Mutating a minibinder against a Pedobacter response regulator

The target is a response regulator from Pedobacter, possibly a single domain of it: MRKVLIIEDDIDILNVMTTILKDSYHVLPISSPRQWKNDVEEFQPDIAIIDVHLGDEDGINICRELKSNSKTSHIKLVVTSALVIQPERLKEYCDAYLEKPFEIDNFTEIIEDVQLK

The starting minibinder: SYFAAYKRYQLVQLRHFQTKQALEADRGGENRADLEAELKRLSVELPITRAEHDKAKAEYLAEMARLRRQ

Predicted starting complex, target first:
């Protein structure tokens, strides 16, 4: 079963994503990014779903660090945001983009598709 | 507020999803009528919460634009 790390500081939305994925994936939900490097190292995710806005932390910076490190650059990155973002600008930093709120079927398709790339 | 509205829409989507899965798992059919009624109710609620979300988002973006002009 593939491993999915979710970094989302809204507990309700984190629970939505976890509930949808838990039957198909081994999910680690994280509401605080303070120790995200340790969380990645210990969990060894295949896919990371990362919210752009994590309070004082910028989710794009987490994606950039993951892509730039050879030990983590294989992790498939899905960036989520509640605000309109131009997806073309995000291609350097992520493998897929998901606007919140999301359609559940679209969410599951994106996660399935990104692991096949 | 916008964030409350998008959460409401997302949570209704989750309940709709879970109700569909419960219907698929209901072999005895004893709960079928209740689950089908709940699914119908949620199917009506979904577009309402989506419309509320769309309105709240437009209001939020308009307010952010106003604050930038200050």
């Amino acid at each position: 079963m593939r491993k999915v790390l979710i970094i989302e500081d809204d507990i309700d939305i984190l629970n939505v994503m976890t509930t949808i994925l838990k039957d198909s994936y081994h999910v680690l939900p994280i509401s605080s990014p303070r120790q995200w490097k340790n969380d990645v190292e210990e969990f060894q995710p295949d896919i990371a779903i990362i919210d752009v806005h994590l309070g004082d932390e910028d989710g794009i910076n987490i994606c950039r660090e993951l892509k730039s490190n050879s030990k983590t650059s294989h992790i498939k990155l899905v960036v989520t945001s509640a605000l309109v973002i131009q997806p073309e600008r995000l291609k350097e930093y992520c493998d897929a983009y998901l606007e919140k709120p999301f359609e559940i079927d679209n969410f599951t398709e994106i996660i399935e598709d990104v692991q096949l790339k | 507020s916008y964030f409350a509205a998008y959460k409401r829409y997302q949570l209704v989507q989750l309940r709709h999803f879970q109700t569909k899965q419960a219907l698929e798992a209901d072999r005895g059919g004893e709960n079928r009528a209740d689950l089908e009624a709940e699914l119908k109710r949620l199917s009506v609620e979904l577009p309402i919460t989506r419309a509320e979300h769309d309105k709240a988002k437009a209001e939020y973006l308009a307010e952010m634009a106003r604050l930038r002009r200050q």

All structures and outcomes here are predictions, with no measured affinity behind them.

What does L14→F/S43→D do to the starting binder, whose L14 rests on target V16 and T19 and whose S43 has no lasting target contact? The design ranks better and becomes the parent sequence. F14 keeps both contacts and adds target I20, while D43 stays off the interface. The ring probably covers more of this largely hydrophobic helix face, though the two mutations are not tested separately.

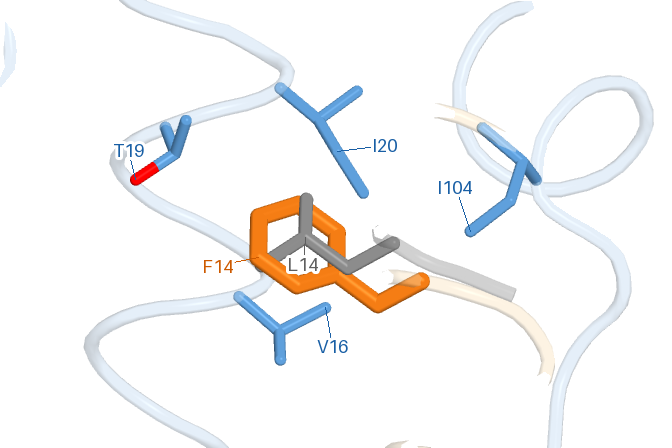
L14→F beside target V16, T19, I20 and I104, with the old side chain gray, the new one orange and the target blue. The close-ups each come from a single predicted structure, whose polar contacts are dashed; the text counts only contacts that most of the models share.

Binder F17 lies against target I104, and binder K57 forms a salt bridge with target E99. How does F17→L/K57→E fare? It ranks far worse, with no reliable placement on the target, so the parent sequence stays. A smaller hydrophobic group at 17 or repulsion between the two glutamates could be responsible.

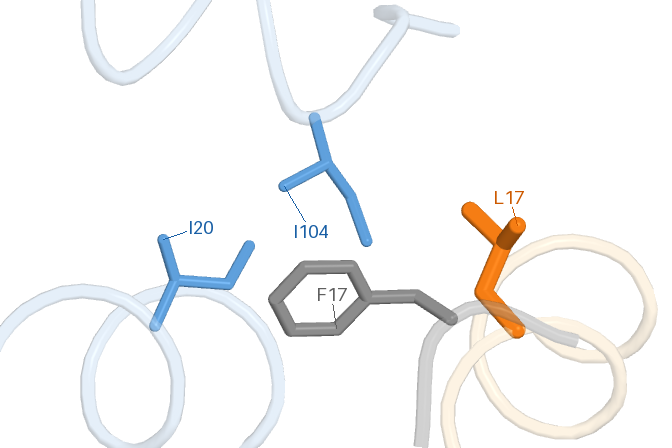
F17→L with target I20 and I104.

What about Q18→L/Y60→F, where Q18 grazes target T19 and Y60 sits on target L83? The modelled interaction gets weaker, and the pair is dropped. L18 settles on T19 and F60 keeps L83, but binder F14 loses T19, and binder Y6 loses target K100 and P101. Shifted packing may outweigh the gains.

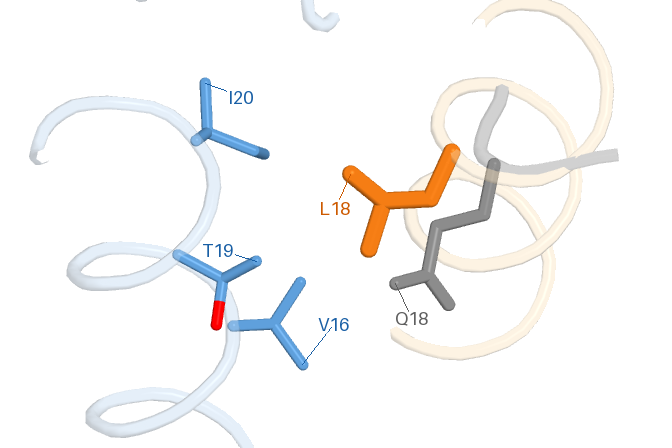
Q18→L with target V16, T19 and I20.

Binder K7 forms salt bridges with target D10 and D12, as K57 does with target E99. What follows from K7→V/K57→L? The ranking is essentially unchanged, and the parent sequence stands. V7 touches target I13, and L57 brushes target L83. Exposed salt bridges compete with water, so these may be worth little, or the new contacts may compensate.

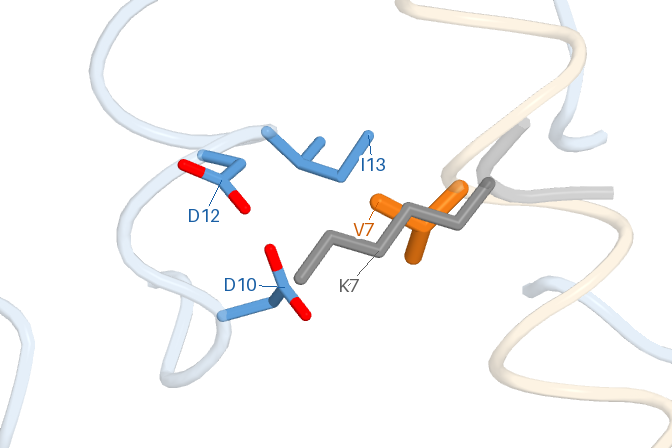
K7→V with target D10, D12 and I13.

Binder Y2 touches target A82 and hydrogen-bonds to its backbone, while binder L11 leans on target D12. What does Y2→F/L11→E bring? The design ranks far worse and is discarded, with no dependable bound structure. F2 lacks the bonding hydroxyl, and E11 would put an acid beside D12. Either could be costly.

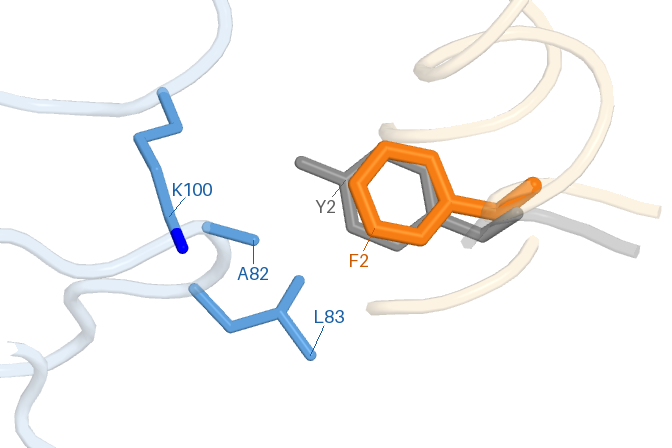
Y2→F with target A82, L83 and K100.

Binder Q10 nestles among target I13, P101 and F102 and hydrogen-bonds to the F102 backbone. What is the effect of Q10→L? The modelled interaction weakens, so Q10 stays. Leucine keeps I13 and F102 but loses P101 and the hydrogen bond. The site appears to favor a side chain that can both pack and satisfy a backbone polar group.

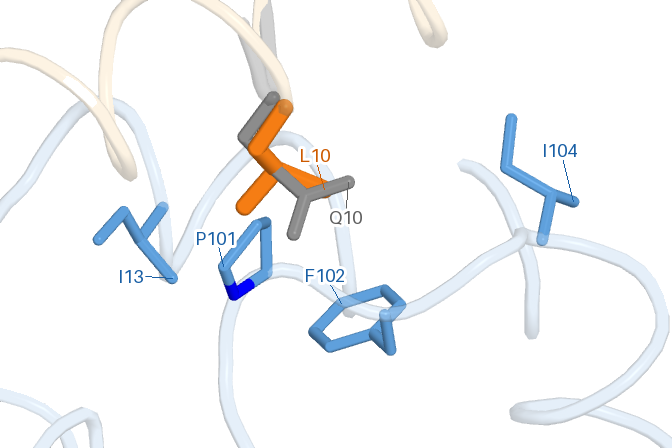
Q10→L with target I13, P101, F102 and I104.

And Q10→P, replacing that same glutamine? This ranks far worse and is rejected, with no trustworthy binding arrangement. Proline cannot supply the side-chain hydrogen bond, and it probably also distorts the binder's first helix.

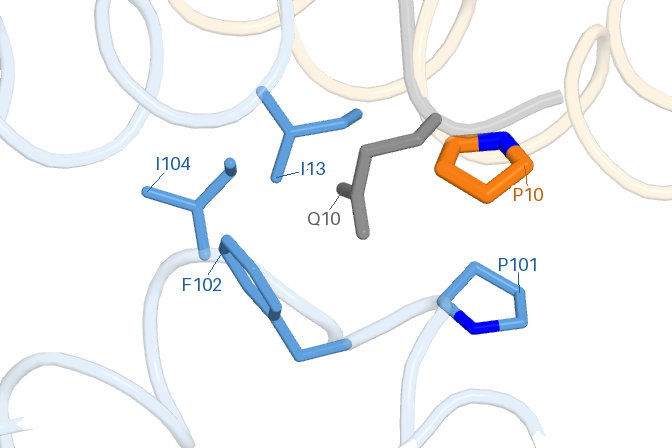
Q10→P laid onto the parent's pose, with target I13, P101, F102 and I104.

Binder Y6 touches target A82, K100 and P101 and hydrogen-bonds to K100. Binder H53 also meets P101. Where does Y6→A/H53→L lead? The modelled interaction gets stronger, giving a new parent sequence. A6 and L53 both contact P101. Binder Y9 and Q13 gain contacts with target E103, including a hydrogen bond from Y9, although a few contacts elsewhere disappear. Less bulk around the proline may let the helices seat better, but neither mutation can be credited alone.

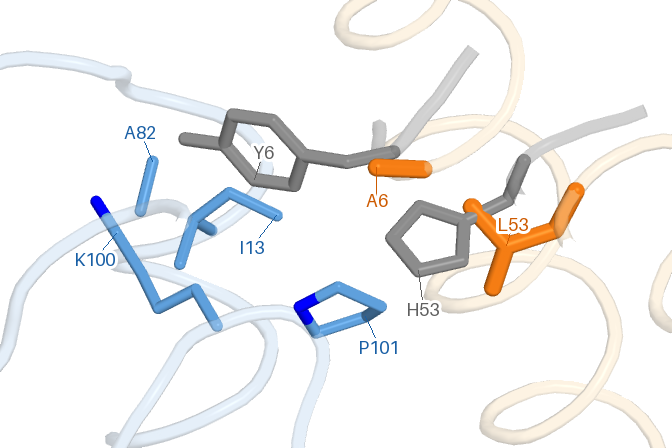
Y6→A/H53→L with target I13, A82, K100 and P101.

With binder L53 now on target P101, what does L53→F do? It ranks worse, and leucine is retained. F53 still reaches P101, but binder Y9 and Q13 no longer pack against target E103, and Q13 loses a hydrogen bond to the target I104 backbone. The larger ring may push these neighbors away.

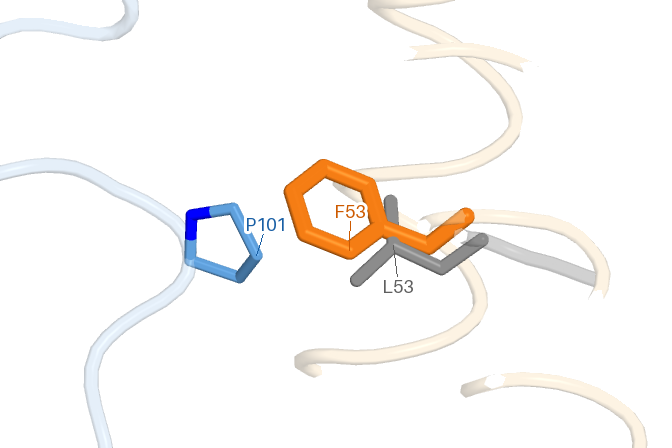
L53→F with target P101.

In the parent sequence, K57 only skims target L83 and E99. How does K57→R compare? The two rank about equally, and lysine remains. Arginine forms a salt bridge with E99, which again suggests that this pairing adds little.

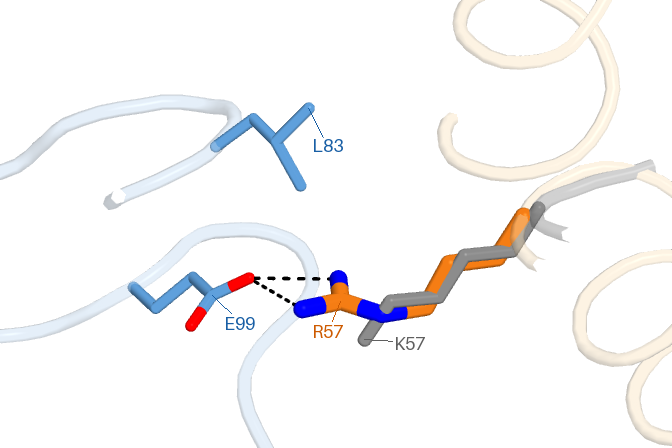
K57→R with target L83 and E99.

Binder F3 rests on target A82. What happens with F3→L? The modelled interaction holds roughly steady, and the mutation is not adopted. L3 hardly reaches A82, while binder L11 regains target D12. The ring's contact seems dispensable.

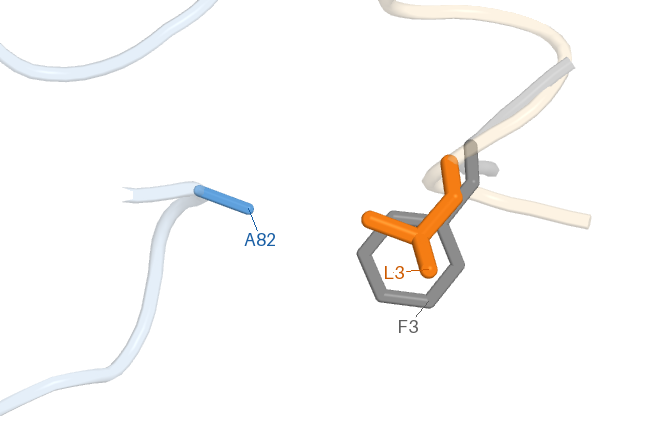
F3→L with target A82.

How does F14→W/L61→K rank, given that F14 covers target V16, T19 and I20, and L61 just grazes target L83? It ranks far worse and is set aside. W14 contacts target V16, M17, I20, F102, I104 and F107 and hydrogen-bonds to the F102 backbone, while K61 makes no stable contact. Meanwhile binder Q13 loses its own bond to F102, and binder Y9 loses target E103. Tryptophan may wedge in at its neighbors' expense, though K61 could share the blame.

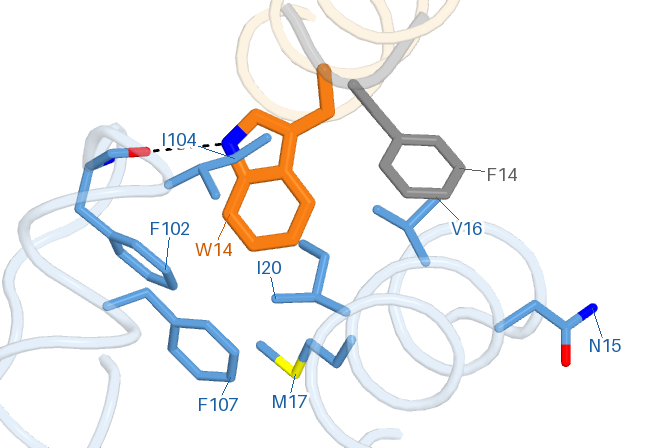
F14→W with target V16, M17, I20, F102, I104 and F107.

What of F14→Y/L61→V, starting from those same contacts? The modelled interaction is weaker, so the parent sequence is kept. Y14 touches the same three target residues as F14, and V61 has no persistent contact. These contacts offer little explanation, though a hydroxyl might sit poorly on a hydrophobic patch.

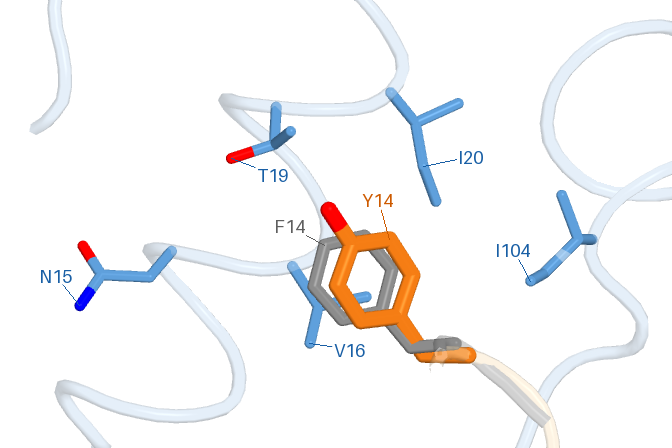
F14→Y with target V16, T19, I20 and I104.

Binder F17 now spans target I20 and I104. What comes of F17→W? The design ranks better and takes over as the parent sequence. W17 has the same two partners, so its broader ring presumably covers the isoleucines more fully.

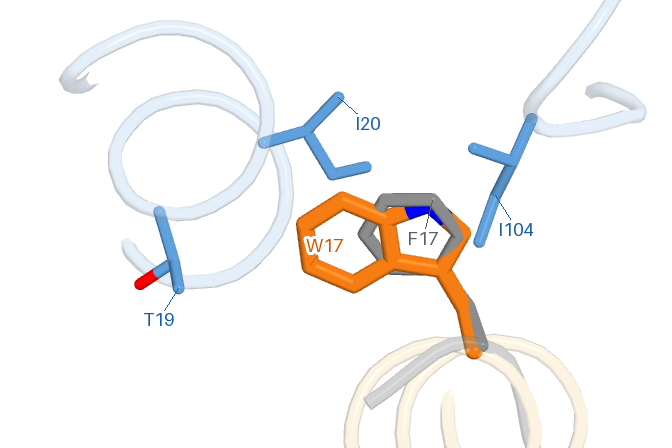
F17→W with target T19, I20 and I104.

Binder R50 forms a salt bridge with target E103, and F14 still lies across target V16, T19 and I20. What does F14→V/R50→K yield? The modelled interaction gets much weaker, and both mutations are abandoned. V14 trades T19 for target I104, K50 fails to hold the bridge, and binder Y9 stops packing on E103. Valine probably covers too little surface, and lysine may lack arginine's reach.

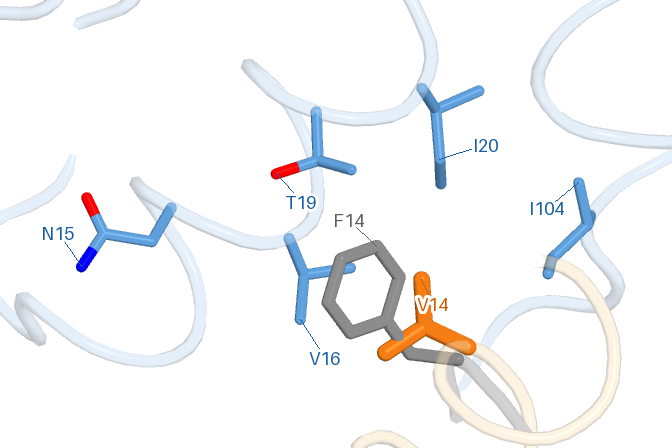
F14→V with target V16, T19, I20 and I104.

Together, binder F14 and W17 cover target V16, T19, I20 and I104. How does F14→N/W17→K turn out? It ranks far worse, with no credible docked structure, and both rings are kept. A polar and a charged side chain likely leave this hydrophobic patch without a suitable partner.

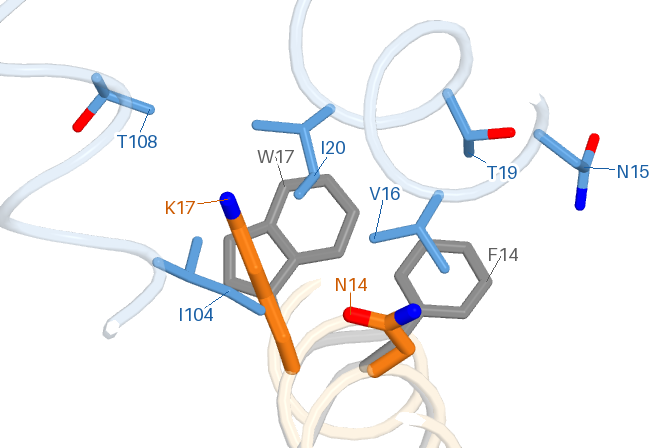
F14→N/W17→K laid onto the parent's pose, with target V16, T19, I20 and I104.

What results from Q10→F/W17→Q, where Q10 bonds to the target F102 backbone and W17 covers target I20 and I104? The design ranks far worse and is not carried forward. F10 contacts target I13, V16 and F102 but loses P101 and the hydrogen bond. Q17 keeps I104 and bonds to target D105, but gives up I20. The polar and aromatic groups seem better suited to their previous places.

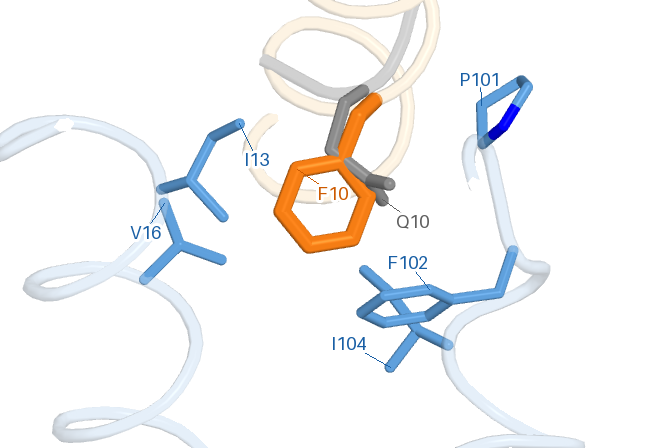
Q10→F with target I13, V16, P101, F102 and I104.

Binder L11 lightly brushes target D12 and V16, while R50 pairs with target E103. What does L11→Q/R50→L do? The modelled interaction weakens, leaving the parent sequence in place. Q11 is as peripheral as leucine was, L50 makes no lasting contact, and binder Y9 again loses its packing on E103. The missing arginine is the likelier cause, though it is never replaced on its own.

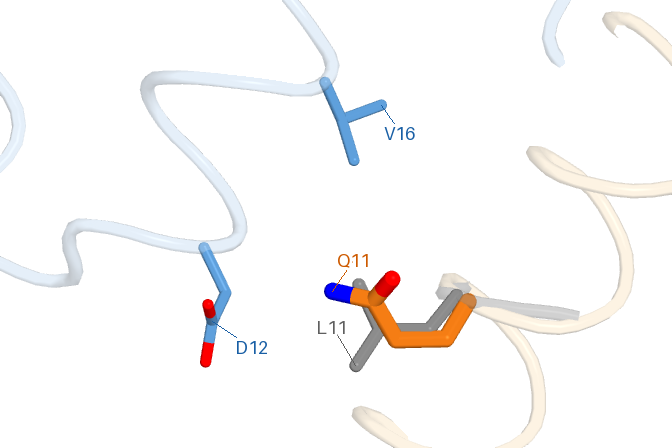
L11→Q with target D12 and V16.

The best design carries Y6→A/L14→F/F17→W/S43→D/H53→L and ranks far better than the start, with a confidently predicted interface: SYFAAAKRYQLVQFRHWQTKQALEADRGGENRADLEAELKRLDVELPITRAELDKAKAEYLAEMARLRRQ

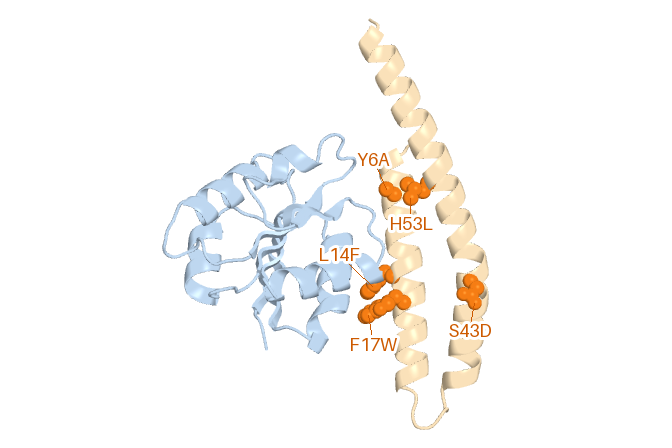
The final complex, with the target pale blue, the binder pale orange and the side chains that differ from the start as orange spheres.

Against this target, the predictions favor aromatic cover for the patch formed by target V16, T19, I20 and I104, with phenylalanine at binder position 14 and tryptophan at 17. Beside it, they favor binder Q10 and Q13 hydrogen-bonding to the backbone of target F102 and I104, and binder Y9 and R50 engaging target E103. Near target P101, alanine at binder position 6 paired with leucine at 53 does best. Binder Y2 and Y60, which meet target L83, are prudent to keep, although neither is tested alone. Binder positions 3, 7 and 57 look more tolerant.

The predictions disfavor proline or a purely hydrophobic side chain at binder position 10, and phenylalanine at 53. On the less certain evidence of paired mutations, they also disfavor small or polar residues at 14 and 17, tryptophan at 14, the loss of R50, and acids facing target D12 or E99.